# An antibody against an archaeal Roadblock/LAMTOR2 domain

An arginine stands on a helix of this archaeal Roadblock/LAMTOR2 domain-containing protein, offering both a positive charge and a long, greasy stem. We follow an antibody Fv aimed at the surface around it. Nothing here has been tested at the bench: all structures and outcomes are a model's predictions.

Target: MTLVEMVRALRDATKAEAAAVINRDGAVVAADLPPSVSQETFSIMCAAILGAGMTASTELRHAAPHRVVLESEDATVLILEVGRRAMLVLVVPPERHSAELDAIVARFVQAAARELD

Starting antibody: VH: EVQLVESGGDLVKPGGSLKLSCAASGFTFSDYWMSWVRQTPDKRLEWVATISDDGSSTYYPDTVKGRFTISRDNAKNTLYLQMSSLKSEDTAMYYCTRDIPDLGRRLGVMAYWGQGTSVTVSS VL: NIMMTQSPSSLAVSAGEKVTMNCKSSQSGSPLLAFLDLVAWYQQKPGQSPKLLIYWADLRHSGVPDRFTGSGSGTDFTLTISSVQTEDLAVYYCHQDYGGTGITFGGGTKLEIK

The predicted pose of the binder on its target:
């Protein structure tokens, strides 16, 4: 099973607006994004956000965050670590961010980390 | 409160036809995939049919494919099962079911079950 | 694949005892099953419709007592009742959704209380 197929299954299962697995350097590993989204710009900015979160936490002498959540009035963006070198980005309407969504996402992250090893 | 009420079960002869209905209430019917599941006299559970939320996709096991048709009317909050070419093996209690997660896709488990409607196929 | 193999077919225990029952499935090759175990457990008491206990292998449905626990992954799944109550007399069914290729139920496990 390829990571591209898994990302597409995740987007479909969650009715997400976008789903991607991205390396920390911003390189896309697998993505299923709306045609209107610049894949290169989106992935680089998400990697920068996770990197900034890691730096801020380390400066406070805390562990690196496992995830970053961006909340706006019409979207929730989840950015989560996948293994040591990648992240998942998932974009959903705010009302869809539920315990069930978190459970699917946690399972995806675990499986995706194994595929990247 | 989610409610599913099946009706239309009857005694029919082999080769006959029957249409089951399931009236749904307590949720936004058009957001959910729906299924029919039957329980045979030996208490086995068998999946019979599944329909997508907008009705565009339908799925059947080989045992009923070509004989049964699942449909829905989202304006009436009603699920249907049209059965034809009935066999004695189709004798069962037929349940209408709905998936649990609001995600509403083929991830479903059957969280809500009706009381069932009984179909007997006998000469 | 259309088979869920459920074991044992029946068992009898005293109230307060721990019970386990098992289901074994086959993976269909759906990409969804690579990360989400679409396995559920149902309880059917005499004269009643089935009721959902556990979904996605280990998530307890709302209102289900803590004594019911689902576990397992891949192809092997277990329902555990940590301290059986007299009201737990039922047939228990497992079920798997294959993520687009079908839905299959196990044959059931009948639980009796001595």
């Amino acid at each position: 099973m390829t990571l591209v197929e898994m990302v597409r299954a995740l987007r479909d299962a969650t009715k997400a607006e976008a789903a991607a697995v991205i390396n920390r350097d911003g390189a896309v590993v697998a993505a299923d994004l709306p045609p209107s989204v610049s894949q290169e710009t989106f992935s680089i900015m998400c990697a920068a956000i996770l990197g900034a979160g890691m730096t801020a936490s380390t400066e406070l002498r805390h562990a690196a965050p496992h995830r970053v959540v961006l909340e706006s009035e019409d979207a929730t963006v989840l950015i989560l670590e996948v293994g040591r070198r990648a992240m998942l980005v998932l974009v959903v309407p705010p009302e869809r961010h539920s315990a069930e969504l978190d459970a699917i996402v946690a399972r995806f992250v675990q499986a995706a980390a194994r595929e990247l090893d | 409160e989610v409610q599913l009420v099946e009706s239309g079960g009857d005694l029919v002869k082999p080769g006959g036809s029957l249409k089951l209905s399931c009236a749904a209430s307590g949720f936004t019917f058009s957001d959910y995939w729906m299924s029919w599941v039957r329980q045979t006299p030996d208490k086995r559970l068998e999946w019979v049919a599944t329909i997508s939320d907008d009705g565009s996709s339908t799925y059947y096991p080989d045992t009923v494919k070509g004989r049964f048709t699942i449909s829905r009317d989202n304006a009436k909050n009603t699920l249907y099962l049209q059965m034809s070419s009935l066999k004695s093996e189709d004798t069962a209690m037929y349940y209408c079911t709905r998936d649990i997660p609001d995600l509403g896709r083929r991830l479903g488990v059957m969280a809500y079950w009706g009381q069932g409607t009984s179909v007997t196929v006998s000469s | 694949n259309i088979m869920m193999t459920q074991s044992p077919s029946s068992l009898a225990v005293s109230a307060g005892e721990k019970v386990t029952m098992n289901c074994k499935s086959s993976q269909s090759g759906s990409p969804l099953l690579a990360f989400l175990d679409l396995v559920a457990w149902y309880q059917q008491k005499p004269g009643q419709s089935p009721k959902l206990l556990i979904y996605w292998a280990d998530l307890r449905h709302s209102g289900v007592p803590d004594r019911f626990t689902g576990s397992g992954s891949g192809t092997d799944f277990t329902l555990t009742i940590s301290s059986v109550q007299t009201e737990d007399l039922a047939v228990y069914y497992c079920h798997q959704d294959y993520g687009g290729t079908g839905i299959t139920f196990g044959g059931g496990t009948k639980l009796e209380i001595k």

Numbering runs sequentially along each chain shown. Each step mutates the baseline, the best design up to that point, and is compared with it. Mutations come in pairs, so their individual effects are inferences.

The arginine is target R107, which starts in a salt bridge with light-chain D58. Light-chain CDR-L1 covers a nonpolar patch around target M6, A9 and L10, while heavy-chain CDR-H3 lies by target D12, A13 and R96.

## CDR-H3 and its light-chain neighbors

Step 1 makes heavy-chain L103→Y and L107→Q, and scores below the baseline. The first leucine rests against target T14 and R96, the second against A13. The variant cannot be placed reliably, so its contacts are unknown, though a polar glutamine is plausibly a poor partner for an alanine's methyl group.

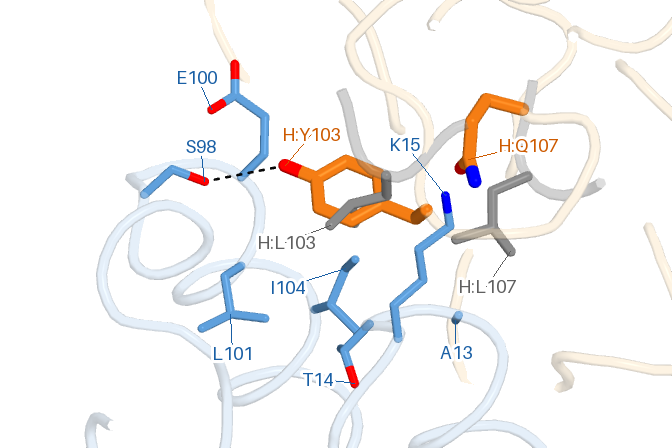
Heavy-chain L103→Y and L107→Q near target A13, T14 and I104, with old side chains gray, new ones orange and target residues blue. Throughout, dashed lines are the polar contacts of just the one model drawn; only those that persist from model to model count as bonds in the text.

In step 2, heavy-chain R105→W with light-chain S30→I also lands below the baseline. R105 donates a hydrogen bond to the backbone of target D12, while S30 only grazes target M1. Tryptophan lacks arginine's flexible reach, but the model settles on no arrangement that could confirm this explanation.

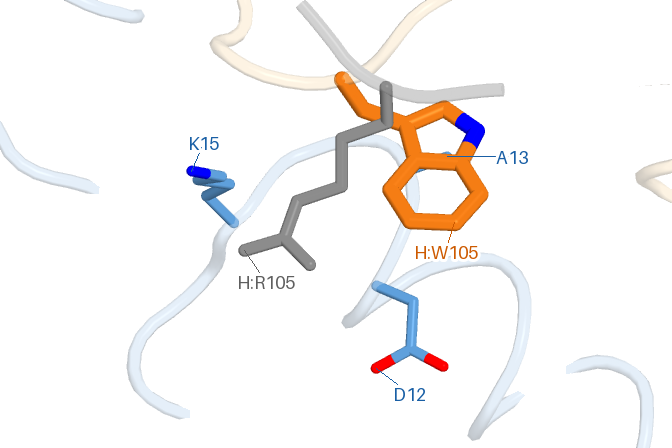
Heavy-chain R105→W beside target D12, A13 and K15.

Step 3 pairs heavy-chain L107→T with light-chain D58→V and scores lower than the baseline. Threonine has less reach toward target A13, and valine cannot replace the CDR-L2 aspartate's salt bridge to target R107. The resulting complex is uncertain.

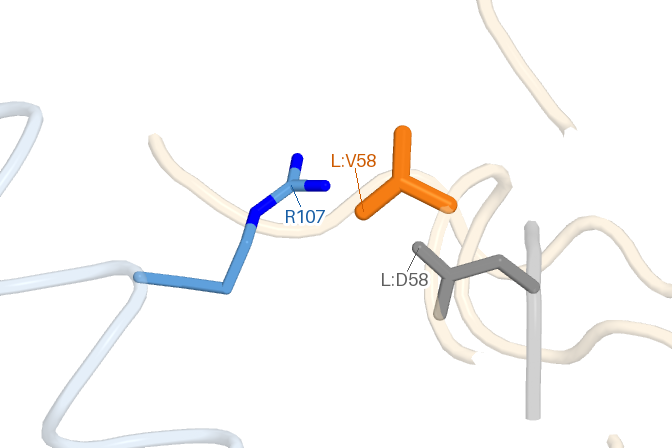
Light-chain D58→V next to target R107.

Step 4 repeats light-chain D58→V, now with heavy-chain L107→F. It too falls below the baseline, without a dependable structure. Since it fails alongside both a small and a large replacement for the leucine facing target A13, the lost salt bridge is a reasonable suspect. The starting design stays in place.

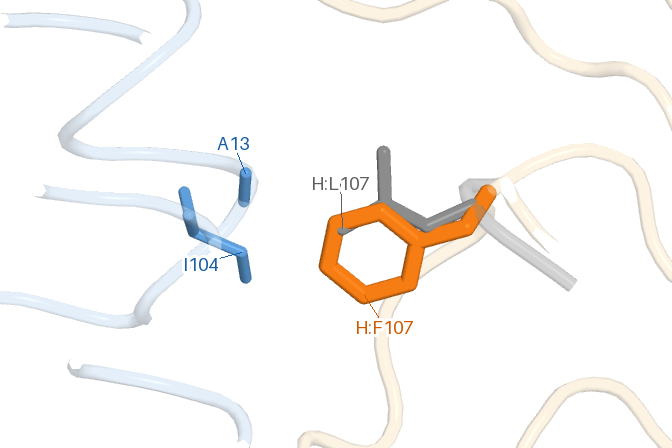
Heavy-chain L107→F near target A13 and I104.

## CDR-L1 at the target's N-terminus

Light-chain L32→D and A34→S, in step 5, score above the baseline, and both are carried forward. L32 lies against target A9, whereas the aspartate only brushes M1 and A9, and light-chain L33 takes over the A9 contact. At position 34, the alanine's faint contacts with target M1, M6, A111 and R114 give way to a serine seated against M1, which light-chain P31 releases.

The loop appears to resettle, with a different leucine covering the same nonpolar spot. Either mutation could be responsible.

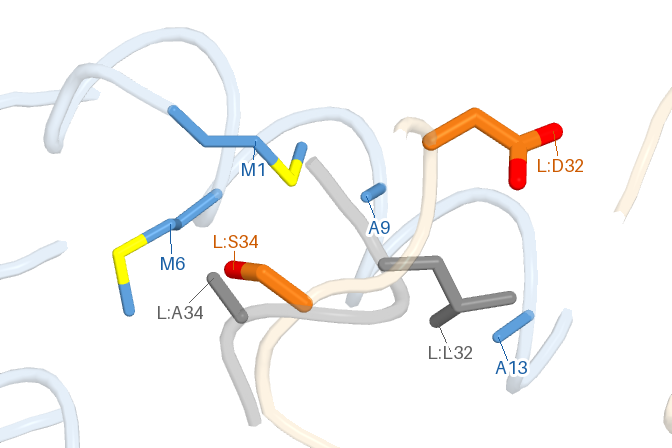
Light-chain A34→S and L32→D among target M1, M6, A9 and A13.

## Around target D12, K15 and R96

Step 6 brings heavy-chain D31→S and L103→G, which score above the baseline and are both kept. In CDR-H1, D31 has no lasting target contact, and the serine just reaches K15. L103 by now only skims target A13, T14, E100 and I104, and the glycine lightly meets A13 and K15.

The more telling changes are next door. Heavy-chain D102 gains a salt bridge and a backbone hydrogen bond with target R96, and heavy-chain G104 bonds backbone to backbone with target D12. Trading an underused leucine for flexible glycine may let CDR-H3 settle closer.

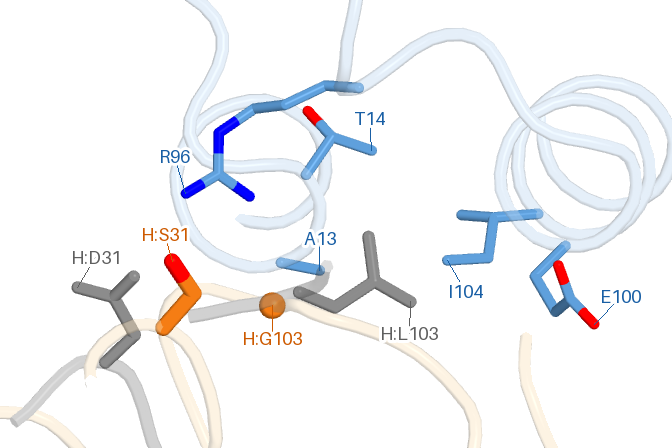
Heavy-chain L103→G and D31→S, with target A13, T14, R96, E100 and I104.

With heavy-chain R105→D and L107→T, step 7 drops far below the baseline. R105 now leans on target A13, and L107 is in loose contact with A13 and I104. No trustworthy complex emerges. Both replacements are shorter, and the aspartate may also be repelled by target D12.

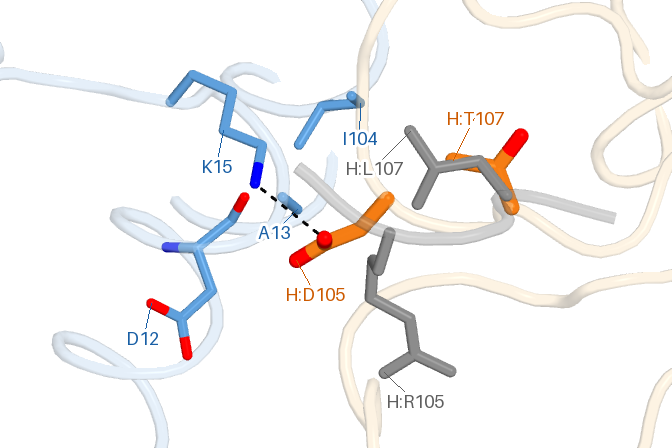
Heavy-chain R105→D and L107→T near target D12, A13, K15 and I104.

Step 8 combines heavy-chain D102→S with light-chain F35→L and scores far below the baseline. D102 pairs its charge with target K15 and R96, which neutral serine cannot do. F35 spreads across target M6, A9, L10, R107 and F108, a patch that leucine would probably fill less well. The variant's position is unresolved, and either loss could explain the result.

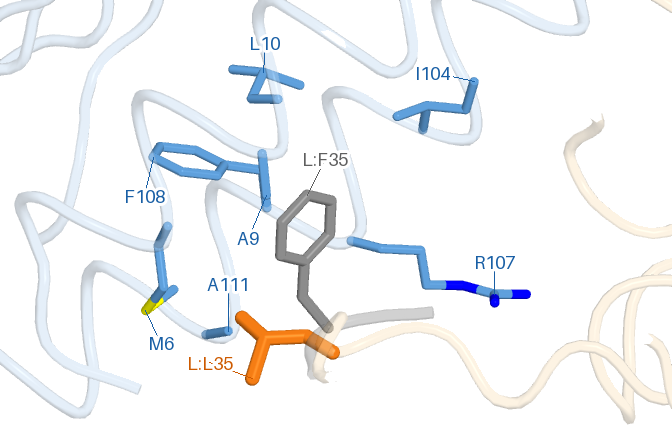
Light-chain F35→L, laid onto the earlier design's pose, among target M6, A9, L10, R107 and F108.

## The CDR-H3 backbone and the light-chain rim

Heavy-chain G104→V plus light-chain S34→V puts step 9 far below the baseline. The light-chain valine keeps serine's contact with target M1. The heavy-chain valine rests against target K15, in place of glycine's backbone bond to D12.

The losses spread: heavy-chain D53 gives up its salt bridge to target K15, heavy-chain D102 its backbone bond to R96, and light-chain F35 its contact with M6. Branched side chains may be nudging both loops out of position.

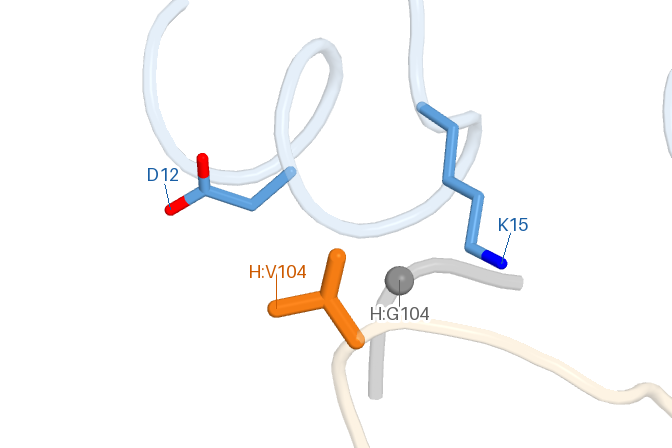
Heavy-chain G104→V beside target D12 and K15.

Step 10 tries heavy-chain D102→H and light-chain S34→W, and the pair scores far below the baseline. Histidine only grazes target A13 and R96, without the aspartate's salt bridges or backbone bond. Tryptophan extends the contact at target M1 to M6 and A111, while heavy-chain R105 gains target D12 and light-chain L33 gains A13. The added packing apparently cannot replace the charge pairing.

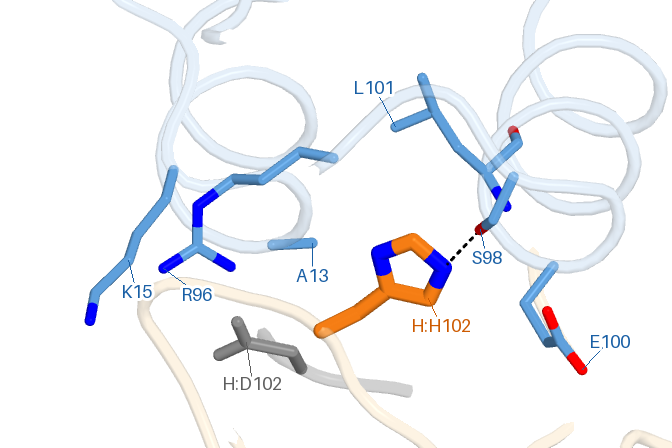
Heavy-chain D102→H near target A13, K15 and R96.

In step 11, light-chain S34→I and L59→E come in far below the baseline. S34 sits against target M1, and L59 against target R107. Glutamate might seem a natural partner for that arginine, but it removes a nonpolar contact and adds a negative charge beside light-chain D58. The structure is too uncertain to show which mutation matters.

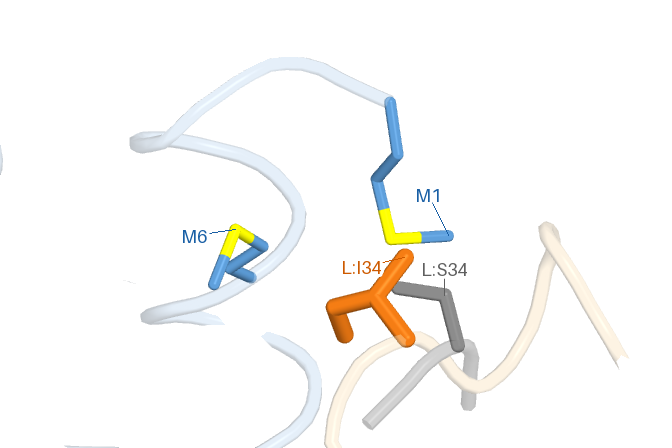
Light-chain S34→I beside target M1 and M6.

Step 12 restores two starting residues through heavy-chain G103→L and light-chain S34→A, and scores far below the baseline. Alanine still meets target M1. Leucine trades glycine's slight contacts with target A13 and K15 for packing against R96, but heavy-chain G104 loses its backbone bond to D12. That bond arrives with G103 and leaves with it, suggesting that the glycine helps by shaping the loop.

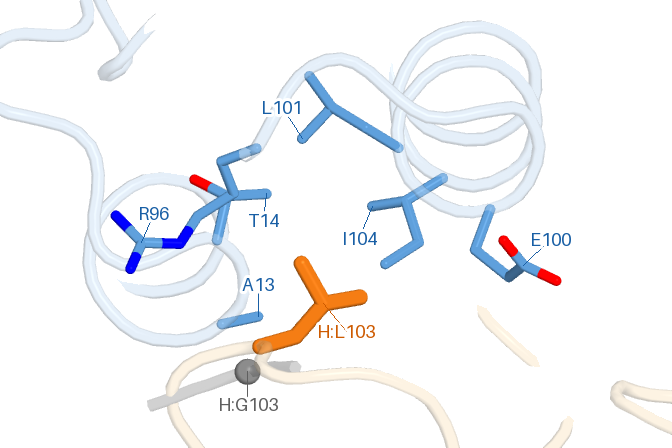
Heavy-chain G103→L near target A13, T14 and R96.

## Between the target's helices

Heavy-chain L107→F with light-chain W56→E leaves step 13 far below the baseline. L107 has only a light hold on target A13 and I104, but W56 covers target E100, A103 and I104 and makes a backbone hydrogen bond with R107. The model cannot place the variant with confidence. Glutamate would remove that broad ring and bring a like charge toward target E100.

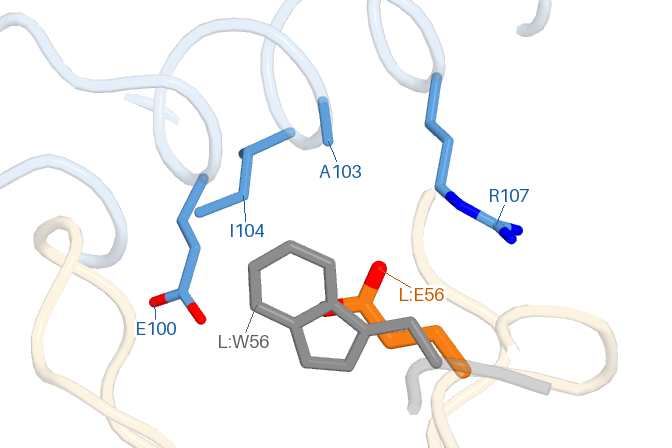
Light-chain W56→E among target E100, A103, I104 and R107.

Step 14, heavy-chain G104→E and light-chain S34→V, scores far below the baseline as well. Where glycine bonds to the backbone of target D12, glutamate puts a negative charge near that aspartate. Valine keeps the target M1 contact, but heavy-chain R105 leaves target A13.

As in step 9, heavy-chain D53 loses target K15 and light-chain F35 loses M6. Both steps contain light-chain S34→V, so the glycine's removal cannot take all the blame.

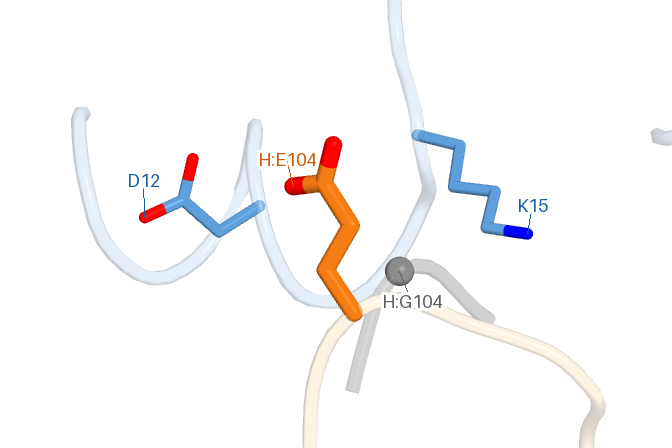
Heavy-chain G104→E beside target D12 and K15.

Step 15 introduces heavy-chain P101→V and L107→M. The pair scores above the baseline and replaces it. Valine sits snugly against target E100, which proline only brushes, and methionine firms up leucine's loose contacts with target A13 and I104. Heavy-chain D102 exchanges its salt bridge to target K15 for a backbone hydrogen bond.

Methionine's flexible, unbranched chain may fit between the helices better than the glutamine, threonine or phenylalanine tried earlier, though the valine could equally account for the gain.

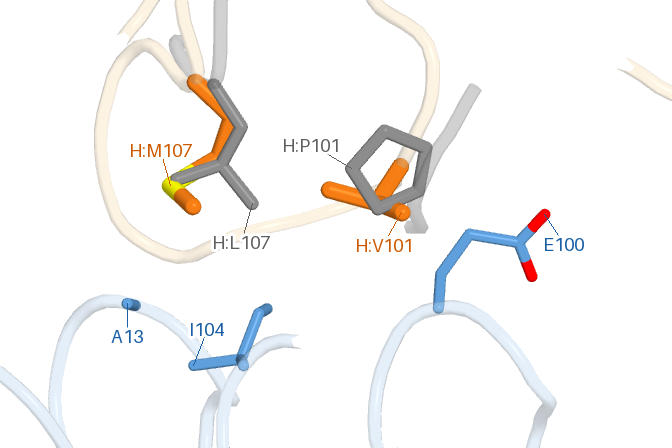
Heavy-chain L107→M and P101→V with target A13, E100 and I104.

## The D12 backbone and the light-chain aromatics

In step 16, heavy-chain G104→P and light-chain Y55→W score far below the baseline. Proline restricts the backbone and lacks an amide hydrogen, so it may not sustain glycine's bond to target D12. Y55, a framework residue lying against target E100, becomes bulkier. No reliable geometry is available to test either idea.

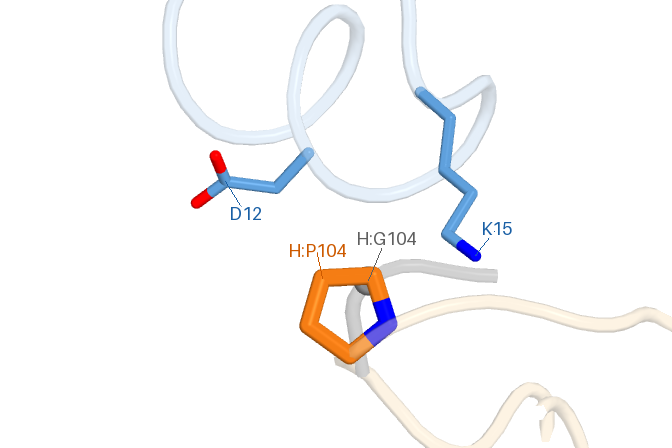
Heavy-chain G104→P next to target D12 and K15.

Step 17 makes heavy-chain G104→Y and light-chain F35→T, and ends up far below the baseline. A large ring goes where glycine approaches target D12, while a small polar residue replaces the ring covering target M6, A9, L10 and F108. The complex is again uncertain, but crowding at one site and a gap at the other are plausible.

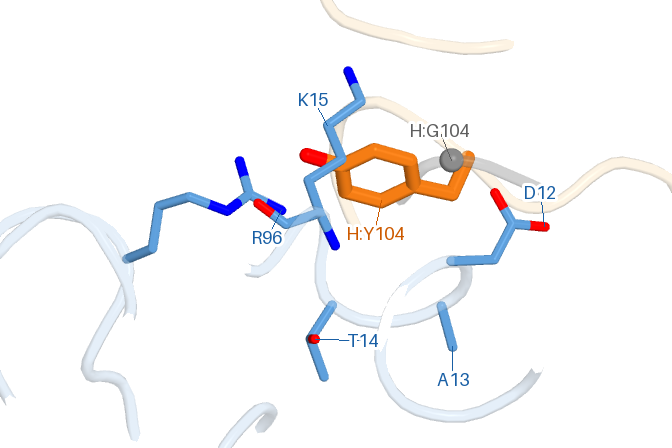
Heavy-chain G104→Y, laid onto the earlier design's pose, near target D12, A13, K15 and R96.

## What this target wants

The best design is the one from step 15. It carries heavy-chain D31→S, P101→V, L103→G and L107→M, plus light-chain L32→D and A34→S. It scores far above the start, and its predicted interface is confident.

Final antibody: VH: EVQLVESGGDLVKPGGSLKLSCAASGFTFSSYWMSWVRQTPDKRLEWVATISDDGSSTYYPDTVKGRFTISRDNAKNTLYLQMSSLKSEDTAMYYCTRDIVDGGRRMGVMAYWGQGTSVTVSS VL: NIMMTQSPSSLAVSAGEKVTMNCKSSQSGSPDLSFLDLVAWYQQKPGQSPKLLIYWADLRHSGVPDRFTGSGSGTDFTLTISSVQTEDLAVYYCHQDYGGTGITFGGGTKLEIK

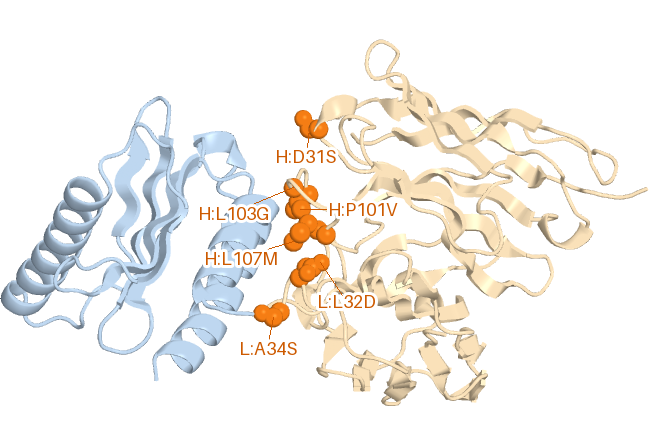
The final complex, with the target pale blue, the antibody pale orange and side chains that differ from the start as orange spheres.

The predictions favor aromatic cover for the target's helices: light-chain F35 over target M6, A9, L10 and F108, and light-chain Y55 and W56 around target E100, with W56 extending to A103 and I104. Nonpolar side chains fill in around them, with light-chain L33 at target A9, heavy-chain V101 at E100 and heavy-chain M107 across A13 and I104. Heavy-chain R105 also rests on A13, and a small serine at light-chain 34 suits target M1.

The target's positive charges are best met by aspartates: heavy-chain D53 for K15, heavy-chain D102 for R96 and light-chain D58 for R107. Glycines at heavy-chain 103 and 104 appear to let the loop bond directly to the backbone of target D12.

Within the limits of paired mutations, the predictions argue against adding side chains at those glycines, removing the aspartates at heavy-chain 102 or light-chain 58, shrinking light-chain F35 or W56, enlarging light-chain S34, or placing negative charge beside target D12 or E100.